Mutating a nanobody against a DUF5611 domain-containing protein

The target is a DUF5611 domain-containing protein from Methanomicrobia: MGENISEYKFKRGFKPENERIRGIMEDIFEVKPAENGGKLTLRYGAIKELKAWVEDKKLFVETSSDLSVKDEKLILDTNKRFRDFLEEATGYTAKERLKAAKKAVAGE

The starting binder is a nanobody, numbered sequentially along its chain: QLQLVESGGGLVQAGGSMRLSCAASGSIIGYYIGWHRQAPGKQRELVAAILGGDTVYDDSVKGRFTISRDNTKNTVYLQMNSLKVEDTAVYYCARMDFLNLEPKYWGQGTQVTVSS

Structure prediction before any mutation:
Amino acid sequence: MGENISEYKFKRGFKPENERIRGIMEDIFEVKPAENGGKLTLRYGAIKELKAWVEDKKLFVETSSDLSVKDEKLILDTNKRFRDFLEEATGYTAKERLKAAKKAVAGE
Amino acid sequence: QLQLVESGGGLVQAGGSMRLSCAASGSIIGYYIGWHRQAPGKQRELVAAILGGDTVYDDSVKGRFTISRDNTKNTVYLQMNSLKVEDTAVYYCARMDFLNLEPKYWGQGTQVTVSS
Repeated sequence: MGENISEYKFKRGFKPENERIRGIMEDIFEVKPAENGGKLTLRYGAIKELKAWVEDKKLFVETSSDLSVKDEKLILDTNKRFRDFLEEATGYTAKERLKAAKKAVAGE
Repeated sequence: QLQLVESGGGLVQAGGSMRLSCAASGSIIGYYIGWHRQAPGKQRELVAAILGGDTVYDDSVKGRFTISRDNTKNTVYLQMNSLKVEDTAVYYCARMDFLNLEPKYWGQGTQVTVSS
């Protein structure tokens, strides 16, 4: 399992601002992200690298997994924090994002 | 290479039950494992997925289908109850990323046909 880049829209009232995203990353993952070239990067749990940035009023997120992590409790905690991050950042729930993912699986 | 082998499909009367199995040749720890289905003339769509104790279901199957996992057999099951003609499809097992439910590996599929 390698890297994935996803793009997300912001719900009305959720501003596409790097400093807001940084604050959410710090709060949710309890780690200070590094910043390089406008992209925020952190490591947490079963995520080897989470890279997030705002471009064209969208949130871009690139992840790579740490496949050496086998602790299911840590994996589930990591998954929950990632879902919370996306919801706090974008305003869309996991259910709403699942709907968008179903369209992508169907292909265009 | 990871192999996903579905079994348990077939013909069943509406209102009946069926259990699908997906045996994995590689680790299922740390991944969503689940089922997509493709009805004739339709797009492949997620039905259910499991990661640890957390489950995801499509609204059309909630309360009728149950996904479960047996780690000792490296196998995922889909118990399908109260089957409807609309559930007729090829059901595919998939291993998906634990963060975004993106399928990376697919089984060959098993046909489920529900007759009225």

All structures and binding outcomes here are computed predictions, and none comes from an experiment.

Problem 1. Binder Gly30, in the CDR1 loop, grazes target Ile75, while Leu99 in CDR3 rests against target Ile47, Thr63 and Phe82. Does Gly30→Trp + Leu99→Val strengthen predicted binding?

Solution. No, predicted binding gets much weaker, and the variant has no reliable placement on the target. Valine may be too short to reach leucine's largely hydrophobic patch, or tryptophan may crowd CDR1. The starting design remains the parent sequence, the best so far, on which the next round builds.

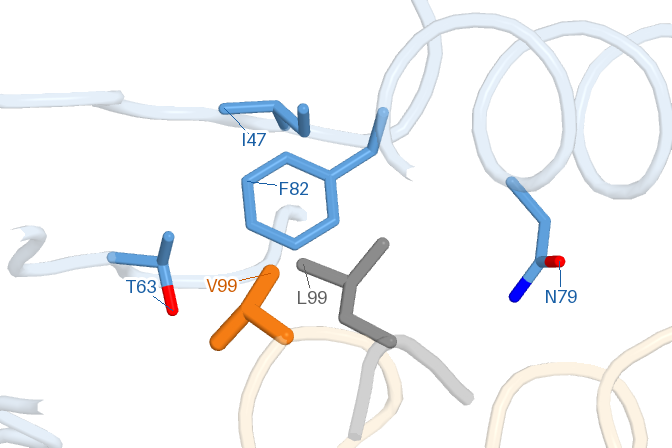
Leu99→Val is shown near target Ile47, Thr63 and Phe82, with the old side chain gray, the new one orange and target residues blue. Throughout, dashed lines are the polar contacts of just the one model drawn; only those that persist from model to model count as bonds in the text.

Problem 2. Binder Val56 in CDR2 and Glu102 in CDR3 lightly touch target Leu98 and Asn4, respectively, and Leu99 occupies the patch around target Phe82. Does Val56→Ile + Leu99→Asn + Glu102→Tyr weaken or strengthen modelled binding?

Solution. It weakens modelled binding greatly, leaving no dependable complex, and is discarded. A polar amide probably suits that patch poorly, though the other two mutations may contribute.

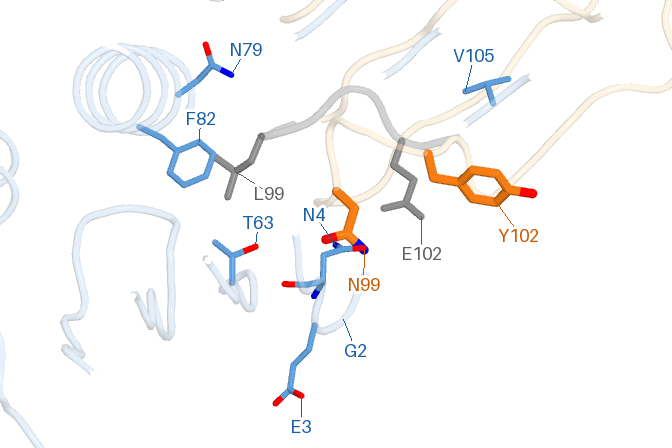
Leu99→Asn + Glu102→Tyr is overlaid on the parent's pose, near target Asn4, Thr63 and Phe82.

Problem 3. Binder Tyr32 in CDR1 just reaches target Asn79, and Lys104 in CDR3 just reaches target Asn4. Describe how the Tyr32→Trp + Lys104→Leu variant is expected to bind compared with the parent sequence.

Solution. It is expected to bind far more weakly and cannot be placed with confidence, so the parent stays. Such faint original contacts do not explain the loss.

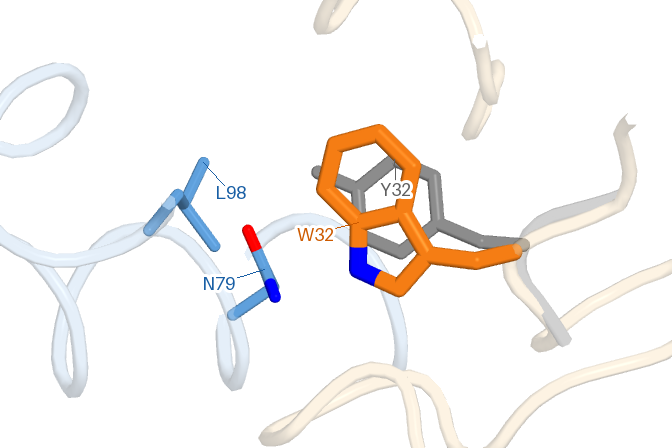
Tyr32→Trp is shown with target Asn79 and Leu98.

Problem 4. Binder Leu51 in CDR2 lies against Leu76 and Asn79 on a target helix, while Glu102 skims target Asn4. Does Leu51→Trp + Glu102→Ser strengthen computed binding?

Solution. No, computed binding falls sharply, with no trustworthy bound arrangement, and the pair is dropped. The indole ring may be too bulky to sit against the helix, although its effect is not separated from serine's.

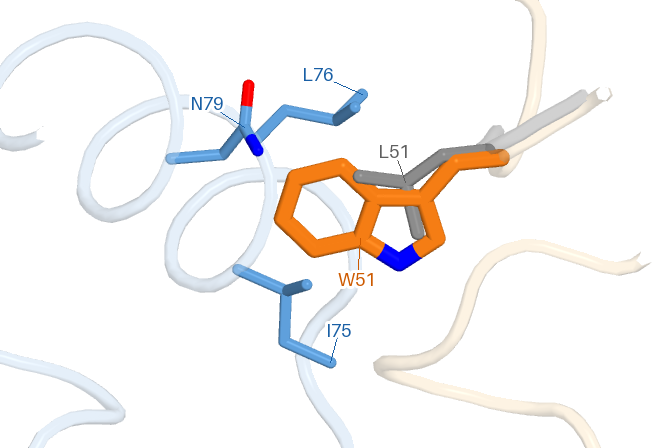
Leu51→Trp is overlaid on the parent's pose beside target Ile75, Leu76 and Asn79.

Problem 5. In CDR1, binder Ile29 contacts target Lys70 and Glu72, while Gly30 and Tyr31 only brush target Ile75 and Leu67, respectively. Does Ile29→Leu + Gly30→Asn + Tyr31→Phe weaken or strengthen predicted binding?

Solution. It strengthens predicted binding greatly, and all three mutations enter the parent sequence. Leu29 keeps both earlier partners and adds target Ile75. Asn30 forms hydrogen bonds to target Lys70 and the Val69 backbone, and both Asn30 and Phe31 settle against target Leu67. Together they probably anchor CDR1 to this target loop, combining buried nonpolar surface with side-chain hydrogen bonds that glycine cannot make.

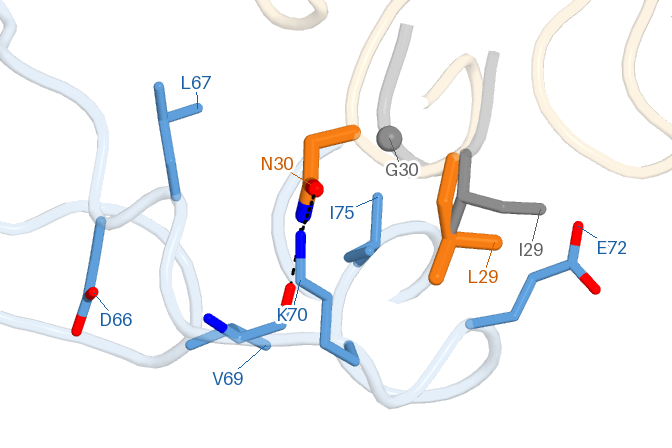
Ile29→Leu + Gly30→Asn is shown among target Leu67, Val69, Lys70, Glu72 and Ile75.

Problem 6. Binder Leu51 now meets target Ile75, Leu76 and Asn79, and its neighbour Gly52 grazes target Glu72 and Leu76. Describe the expected binding of Leu51→Val + Gly52→Asp relative to the parent sequence.

Solution. Binding is expected to be much weaker, with no convincing placement, so neither mutation is kept. Valine may lose reach to the helix, and aspartate could be repelled by target Glu72.

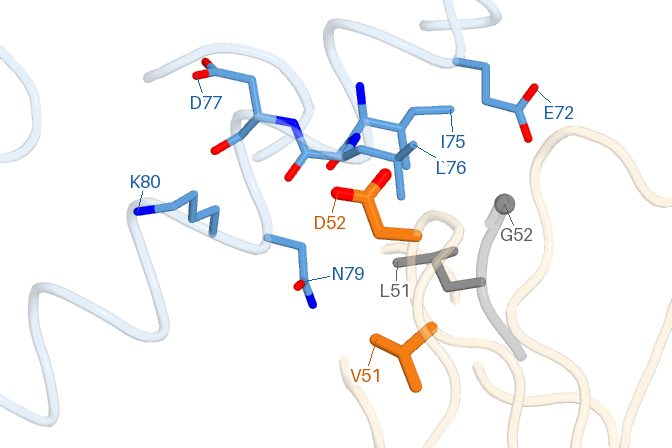
Leu51→Val + Gly52→Asp is superimposed on the parent's pose near target Glu72, Ile75, Leu76 and Asn79.

Problem 7. Binder Tyr32 has only marginal contact with target Asn79, as does Gly52 with target Glu72 and Leu76. Does Tyr32→Trp + Gly52→Ile strengthen modelled binding?

Solution. No, modelled binding gets weaker, and the parent stands. Ile52 nestles against target Glu72, Ile75 and Leu76, but Trp32 still scarcely reaches target Asn79, and binder Asn30 loses its hydrogen bond to target Lys70. That loss, or the cost of accommodating tryptophan, may outweigh the added packing.

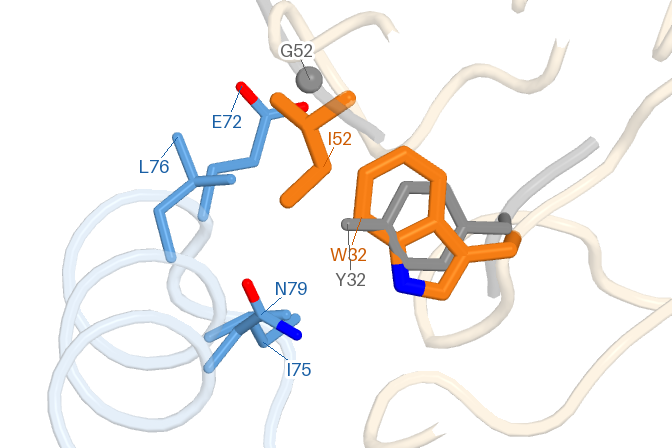
Tyr32→Trp + Gly52→Ile is shown with target Glu72, Ile75, Leu76 and Asn79.

Problem 8. Binder Leu29 contacts target Lys70, Glu72 and Ile75. In CDR3, Phe98 sits against target Ala46, Ile75, Thr78 and Asn79, with a backbone hydrogen bond to Asn79. Does Leu29→Asn + Phe98→Met weaken or strengthen computed binding?

Solution. It weakens computed binding severely, yields no reliable complex and is set aside. Flexible methionine may be a poor substitute for a broad aromatic ring, and asparagine offers less nonpolar surface than leucine.

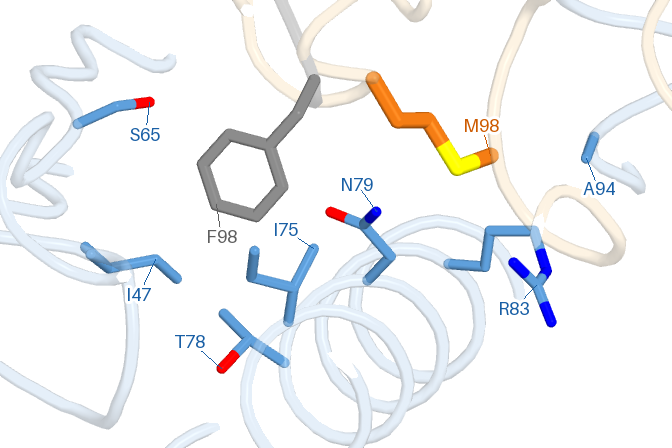
Phe98→Met is shown among target Ile47, Ile75, Thr78 and Asn79.

Problem 9. Binder Gly52 skims target Glu72 and Leu76, and Glu102 skims target Asn4. Describe how the Gly52→Ile + Glu102→Arg variant is predicted to bind compared with the parent sequence.

Solution. It is predicted to bind more tightly and becomes the parent sequence. Ile52 covers target Glu72, Ile75 and Leu76, while Arg102 forms hydrogen bonds to target Ser6 and the Ile5 backbone. Binder Asn30 again loses its bond to target Lys70. Since round 7 also contains Ile52, the accompanying mutation appears to matter: arginine's long reach and hydrogen-bond donors may help here, Trp32 may hurt there, or both.

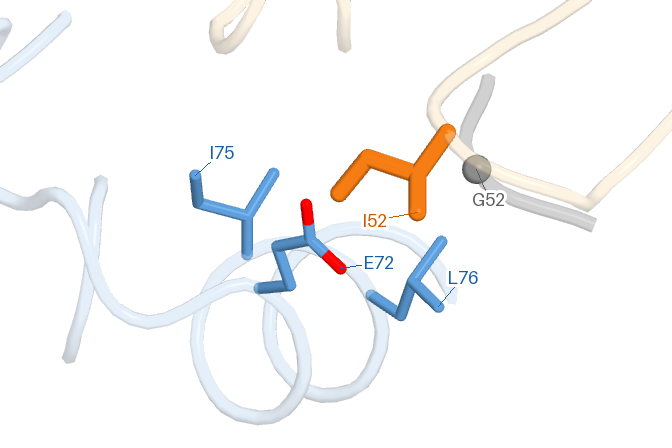
Gly52→Ile is shown beside target Glu72, Ile75 and Leu76.

Problem 10. Binder Leu29 lies against target Lys70, Glu72 and Ile75, while Asn30 touches target Leu67 and bonds to the Val69 backbone. Does Leu29→Tyr + Asn30→Trp strengthen predicted binding?

Solution. No, predicted binding is far weaker, and the parent is retained. Tyr29 contacts and hydrogen-bonds to target Glu72, and Trp30 spreads across target Lys70, Asp71, Glu72 and Ile75. These contacts apparently cannot replace leucine's fit and asparagine's hold on the target loop.

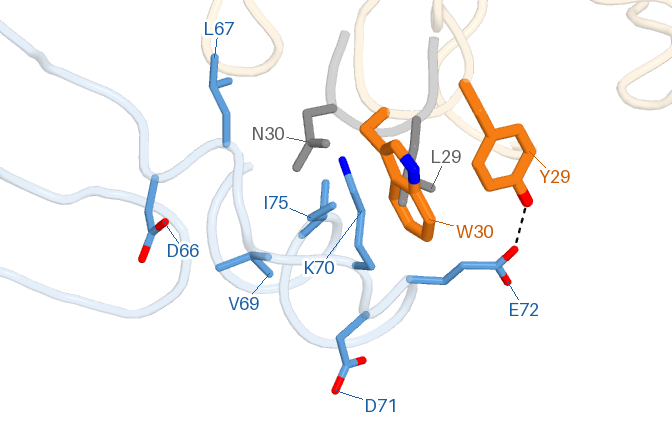
Leu29→Tyr + Asn30→Trp is shown with target Leu67, Val69, Lys70, Asp71 and Glu72.

Problem 11. Binder Tyr32 brushes target Asn79, and Leu51 rests on target Ile75, Leu76 and Asn79. Does Tyr32→Gln + Leu51→Tyr weaken or strengthen modelled binding?

Solution. It weakens modelled binding greatly, leaves the placement uncertain and is not carried forward. As in round 4, an aromatic ring may fit poorly in leucine's space, although removing Tyr32 could also unsettle the binder's loops.

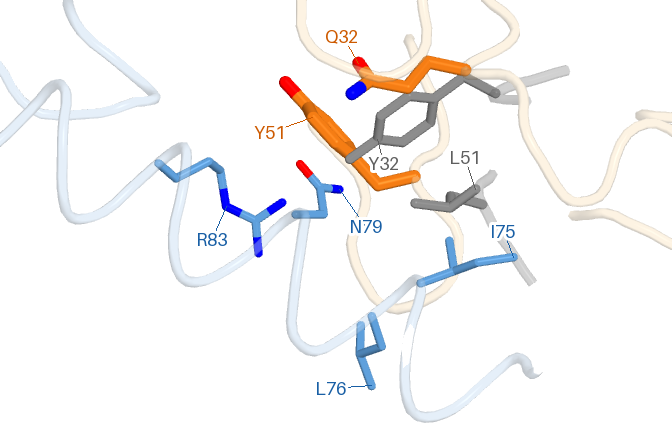
Tyr32→Gln + Leu51→Tyr is shown near target Ile75, Leu76, Asn79 and Arg83.

Problem 12. Binder Tyr32 and Leu51 meet the target helix as in round 11, and Arg102 bonds to target Ile5 and Ser6. Describe the expected binding of Tyr32→Arg + Leu51→Asp + Arg102→Asn relative to the parent sequence.

Solution. Much weaker binding is expected, no credible complex emerges, and the parent stays. Burying aspartate's charge against target Ile75 and Leu76 would probably be costly, and asparagine may fall short of arginine's partners.

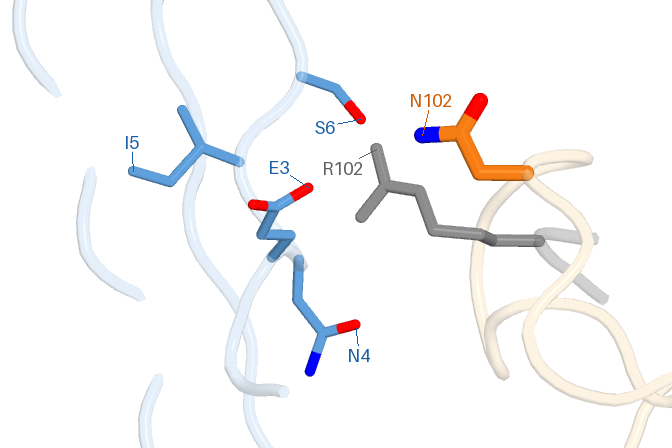
Arg102→Asn is shown with target Glu3, Asn4, Ile5 and Ser6.

Problem 13. Binder Leu29 contacts target Lys70, Glu72 and Ile75, Asn30 bonds to target Val69, and both Asn30 and Phe31 lean on target Leu67. Does Leu29→Ile + Asn30→Gly + Phe31→Tyr strengthen computed binding?

Solution. No, restoring the original CDR1 makes computed binding much weaker, so it is not adopted. Ile29 holds only target Lys70, and Gly30 merely grazes target Ile75, though Tyr31 still meets target Leu67. Elsewhere, binder Gln43 shifts from target Val105 to Ala106, binder Asp54 trades target Leu76 for a salt bridge with Arg83, and binder Glu45 loses its salt bridge with target Lys102. Loosening CDR1 may thus shift the wider interface.

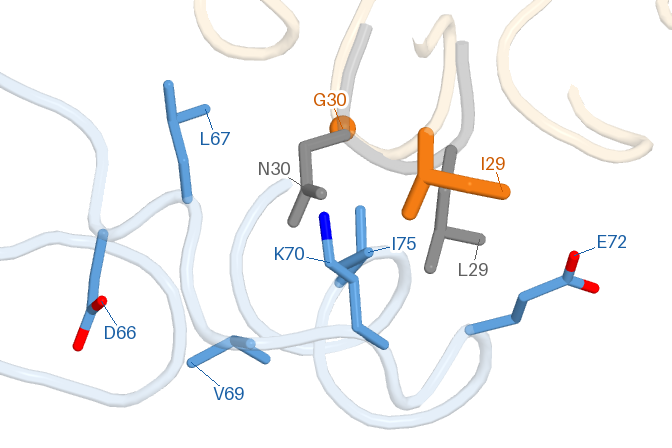
Leu29→Ile + Asn30→Gly is shown among target Leu67, Val69, Lys70 and Ile75.

Problem 14. Binder Leu29 rests on target Lys70, Glu72 and Ile75, Phe31 on target Leu67, and Asp54 in CDR2 on target Leu76. Does Leu29→Tyr + Phe31→Tyr + Asp54→Gly weaken or strengthen predicted binding?

Solution. It weakens predicted binding sharply, with no dependable placement, and the parent is unchanged. Tyrosine may be too large at position 29, consistent with round 10, while glycine removes a contacting side chain and could loosen CDR2.

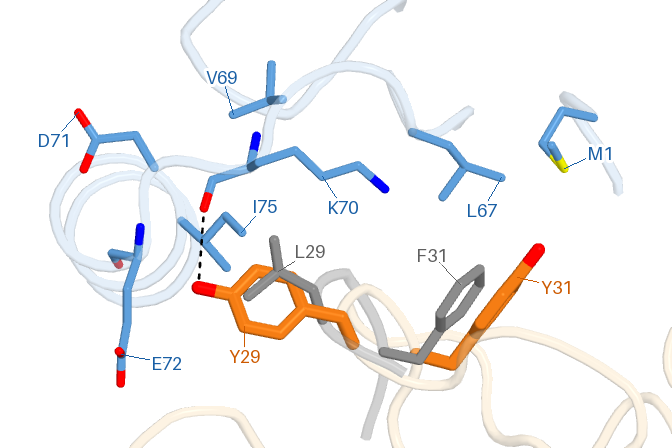
Leu29→Tyr + Phe31→Tyr is shown with target Leu67, Lys70, Glu72 and Ile75.

Problem 15. Binder Leu29 and Leu51 share target Ile75, the first also touching target Lys70 and Glu72, the second target Leu76 and Asn79. Describe how the Leu29→Glu + Leu51→Arg variant is expected to bind compared with the parent sequence.

Solution. It is expected to bind far more weakly and lacks a reliable bound structure, so both leucines stay. Charged groups probably resist burial around target Ile75, and glutamate may also repel target Glu72.

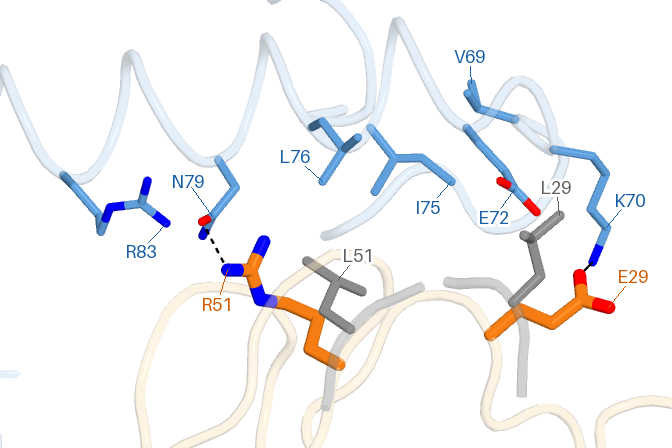
Leu29→Glu + Leu51→Arg is shown near target Lys70, Glu72, Ile75, Leu76 and Asn79.

Problem 16. Binder Leu29 touches target Lys70, Glu72 and Ile75, and Asn30 engages target Leu67 and Val69. Does Leu29→Ile + Asn30→Gly, with Phe31 left in place, strengthen modelled binding?

Solution. No, modelled binding gets much weaker, and the pair is dropped. Ile29 again keeps only target Lys70, and Gly30 just brushes target Ile75. Reverting these two positions is therefore enough for a large loss without the Tyr31 of round 13, probably through reduced packing and the missing hydrogen bond. Their separate shares remain unknown.

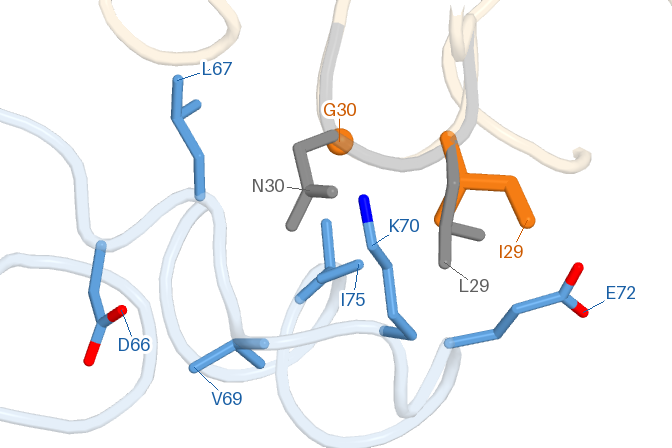
Leu29→Ile + Asn30→Gly is shown beside target Leu67, Val69, Lys70, Glu72 and Ile75.

Problem 17. Binder Leu29 and Asn30 start with the same partners as in round 16, and Leu101 in CDR3 grazes target Leu98. Does Leu29→Gln + Asn30→Met + Leu101→Phe weaken or strengthen computed binding?

Solution. It weakens computed binding greatly and is discarded. Gln29 bonds to the backbone of target Lys70, Met30 meets target Leu67 and Ile75, and Phe101 rests on target Leu98. Binder Gln43 moves from target Val105 to Ala106. The gains are probably outweighed by the loss of position 30's bond to target Val69, Phe31's contact with target Leu67 and Arg102's bond to target Ser6.

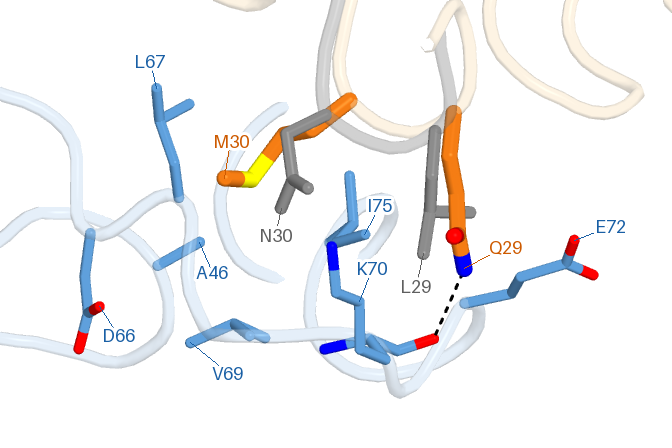
Leu29→Gln + Asn30→Met is shown among target Leu67, Val69, Lys70 and Ile75.

Problem 18. Binder Tyr32 lightly touches target Asn79, and Arg102 hydrogen-bonds to target Ser6 and the Ile5 backbone. Describe the predicted binding of Tyr32→Gln + Arg102→Ser relative to the parent sequence.

Solution. Predicted binding is much weaker, with no trustworthy placement, and the parent stands. Serine is probably too short to keep arginine's bonds. Every variant that replaces Tyr32 also fares worse, which suggests a structural role, although it is never mutated alone.

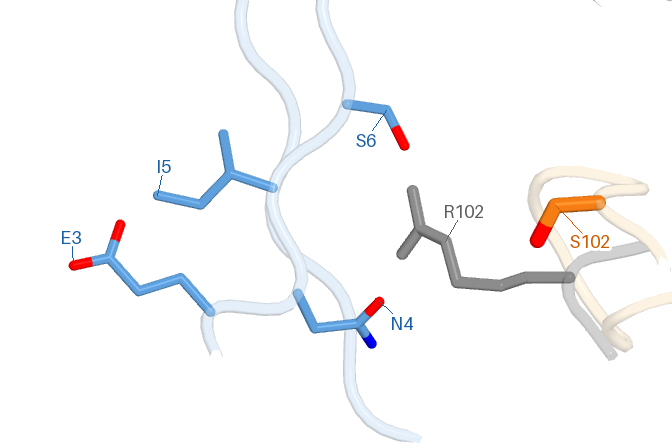
Arg102→Ser is shown with target Glu3, Asn4, Ile5 and Ser6.

The best design comes from round 9 and carries Ile29→Leu + Gly30→Asn + Tyr31→Phe + Gly52→Ile + Glu102→Arg. Its interface is confidently modelled, and it is predicted to bind far better than the starting nanobody.

Its sequence is: QLQLVESGGGLVQAGGSMRLSCAASGSILNFYIGWHRQAPGKQRELVAAILIGDTVYDDSVKGRFTISRDNTKNTVYLQMNSLKVEDTAVYYCARMDFLNLRPKYWGQGTQVTVSS

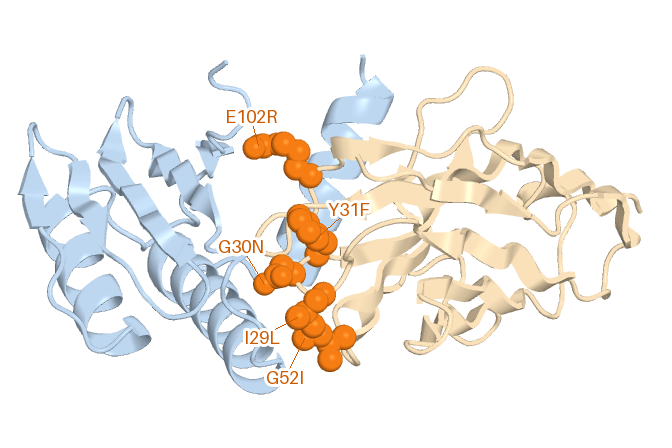
The final complex is shown with the target pale blue, the binder pale orange and the side chains that differ from the start as orange spheres.

Against this target, the predictions favor closely fitted nonpolar side chains along the helix from Glu72 to Phe82. Binder Leu29, Leu51, Ile52 and Phe98 gather around target Ile75, while binder Leu99 meets target Ile47, Thr63 and Phe82, and binder Phe31 covers target Leu67. They also favor polar side chains that reach the target's backbone: asparagine at binder position 30 for target Val69, and arginine at 102 for target Ile5, with a further bond to Ser6. Binder Glu45 and Asp58 form salt bridges with target Lys102, and binder Leu46 contacts target Leu98, though no round mutates these three.

The predictions disfavor variants with charged, polar, aromatic or beta-branched replacements for binder Leu29 and Leu51, glycine or large hydrophobic residues at 30, aspartate at 52, methionine at 98, or shorter side chains at 99 and 102. They also favor leaving Tyr32 alone despite its faint contact. Because every round combines mutations, these preferences are inferences from groups of changes, and they suggest adding contacts in ways that preserve the existing hydrophobic fit and backbone hydrogen bonds.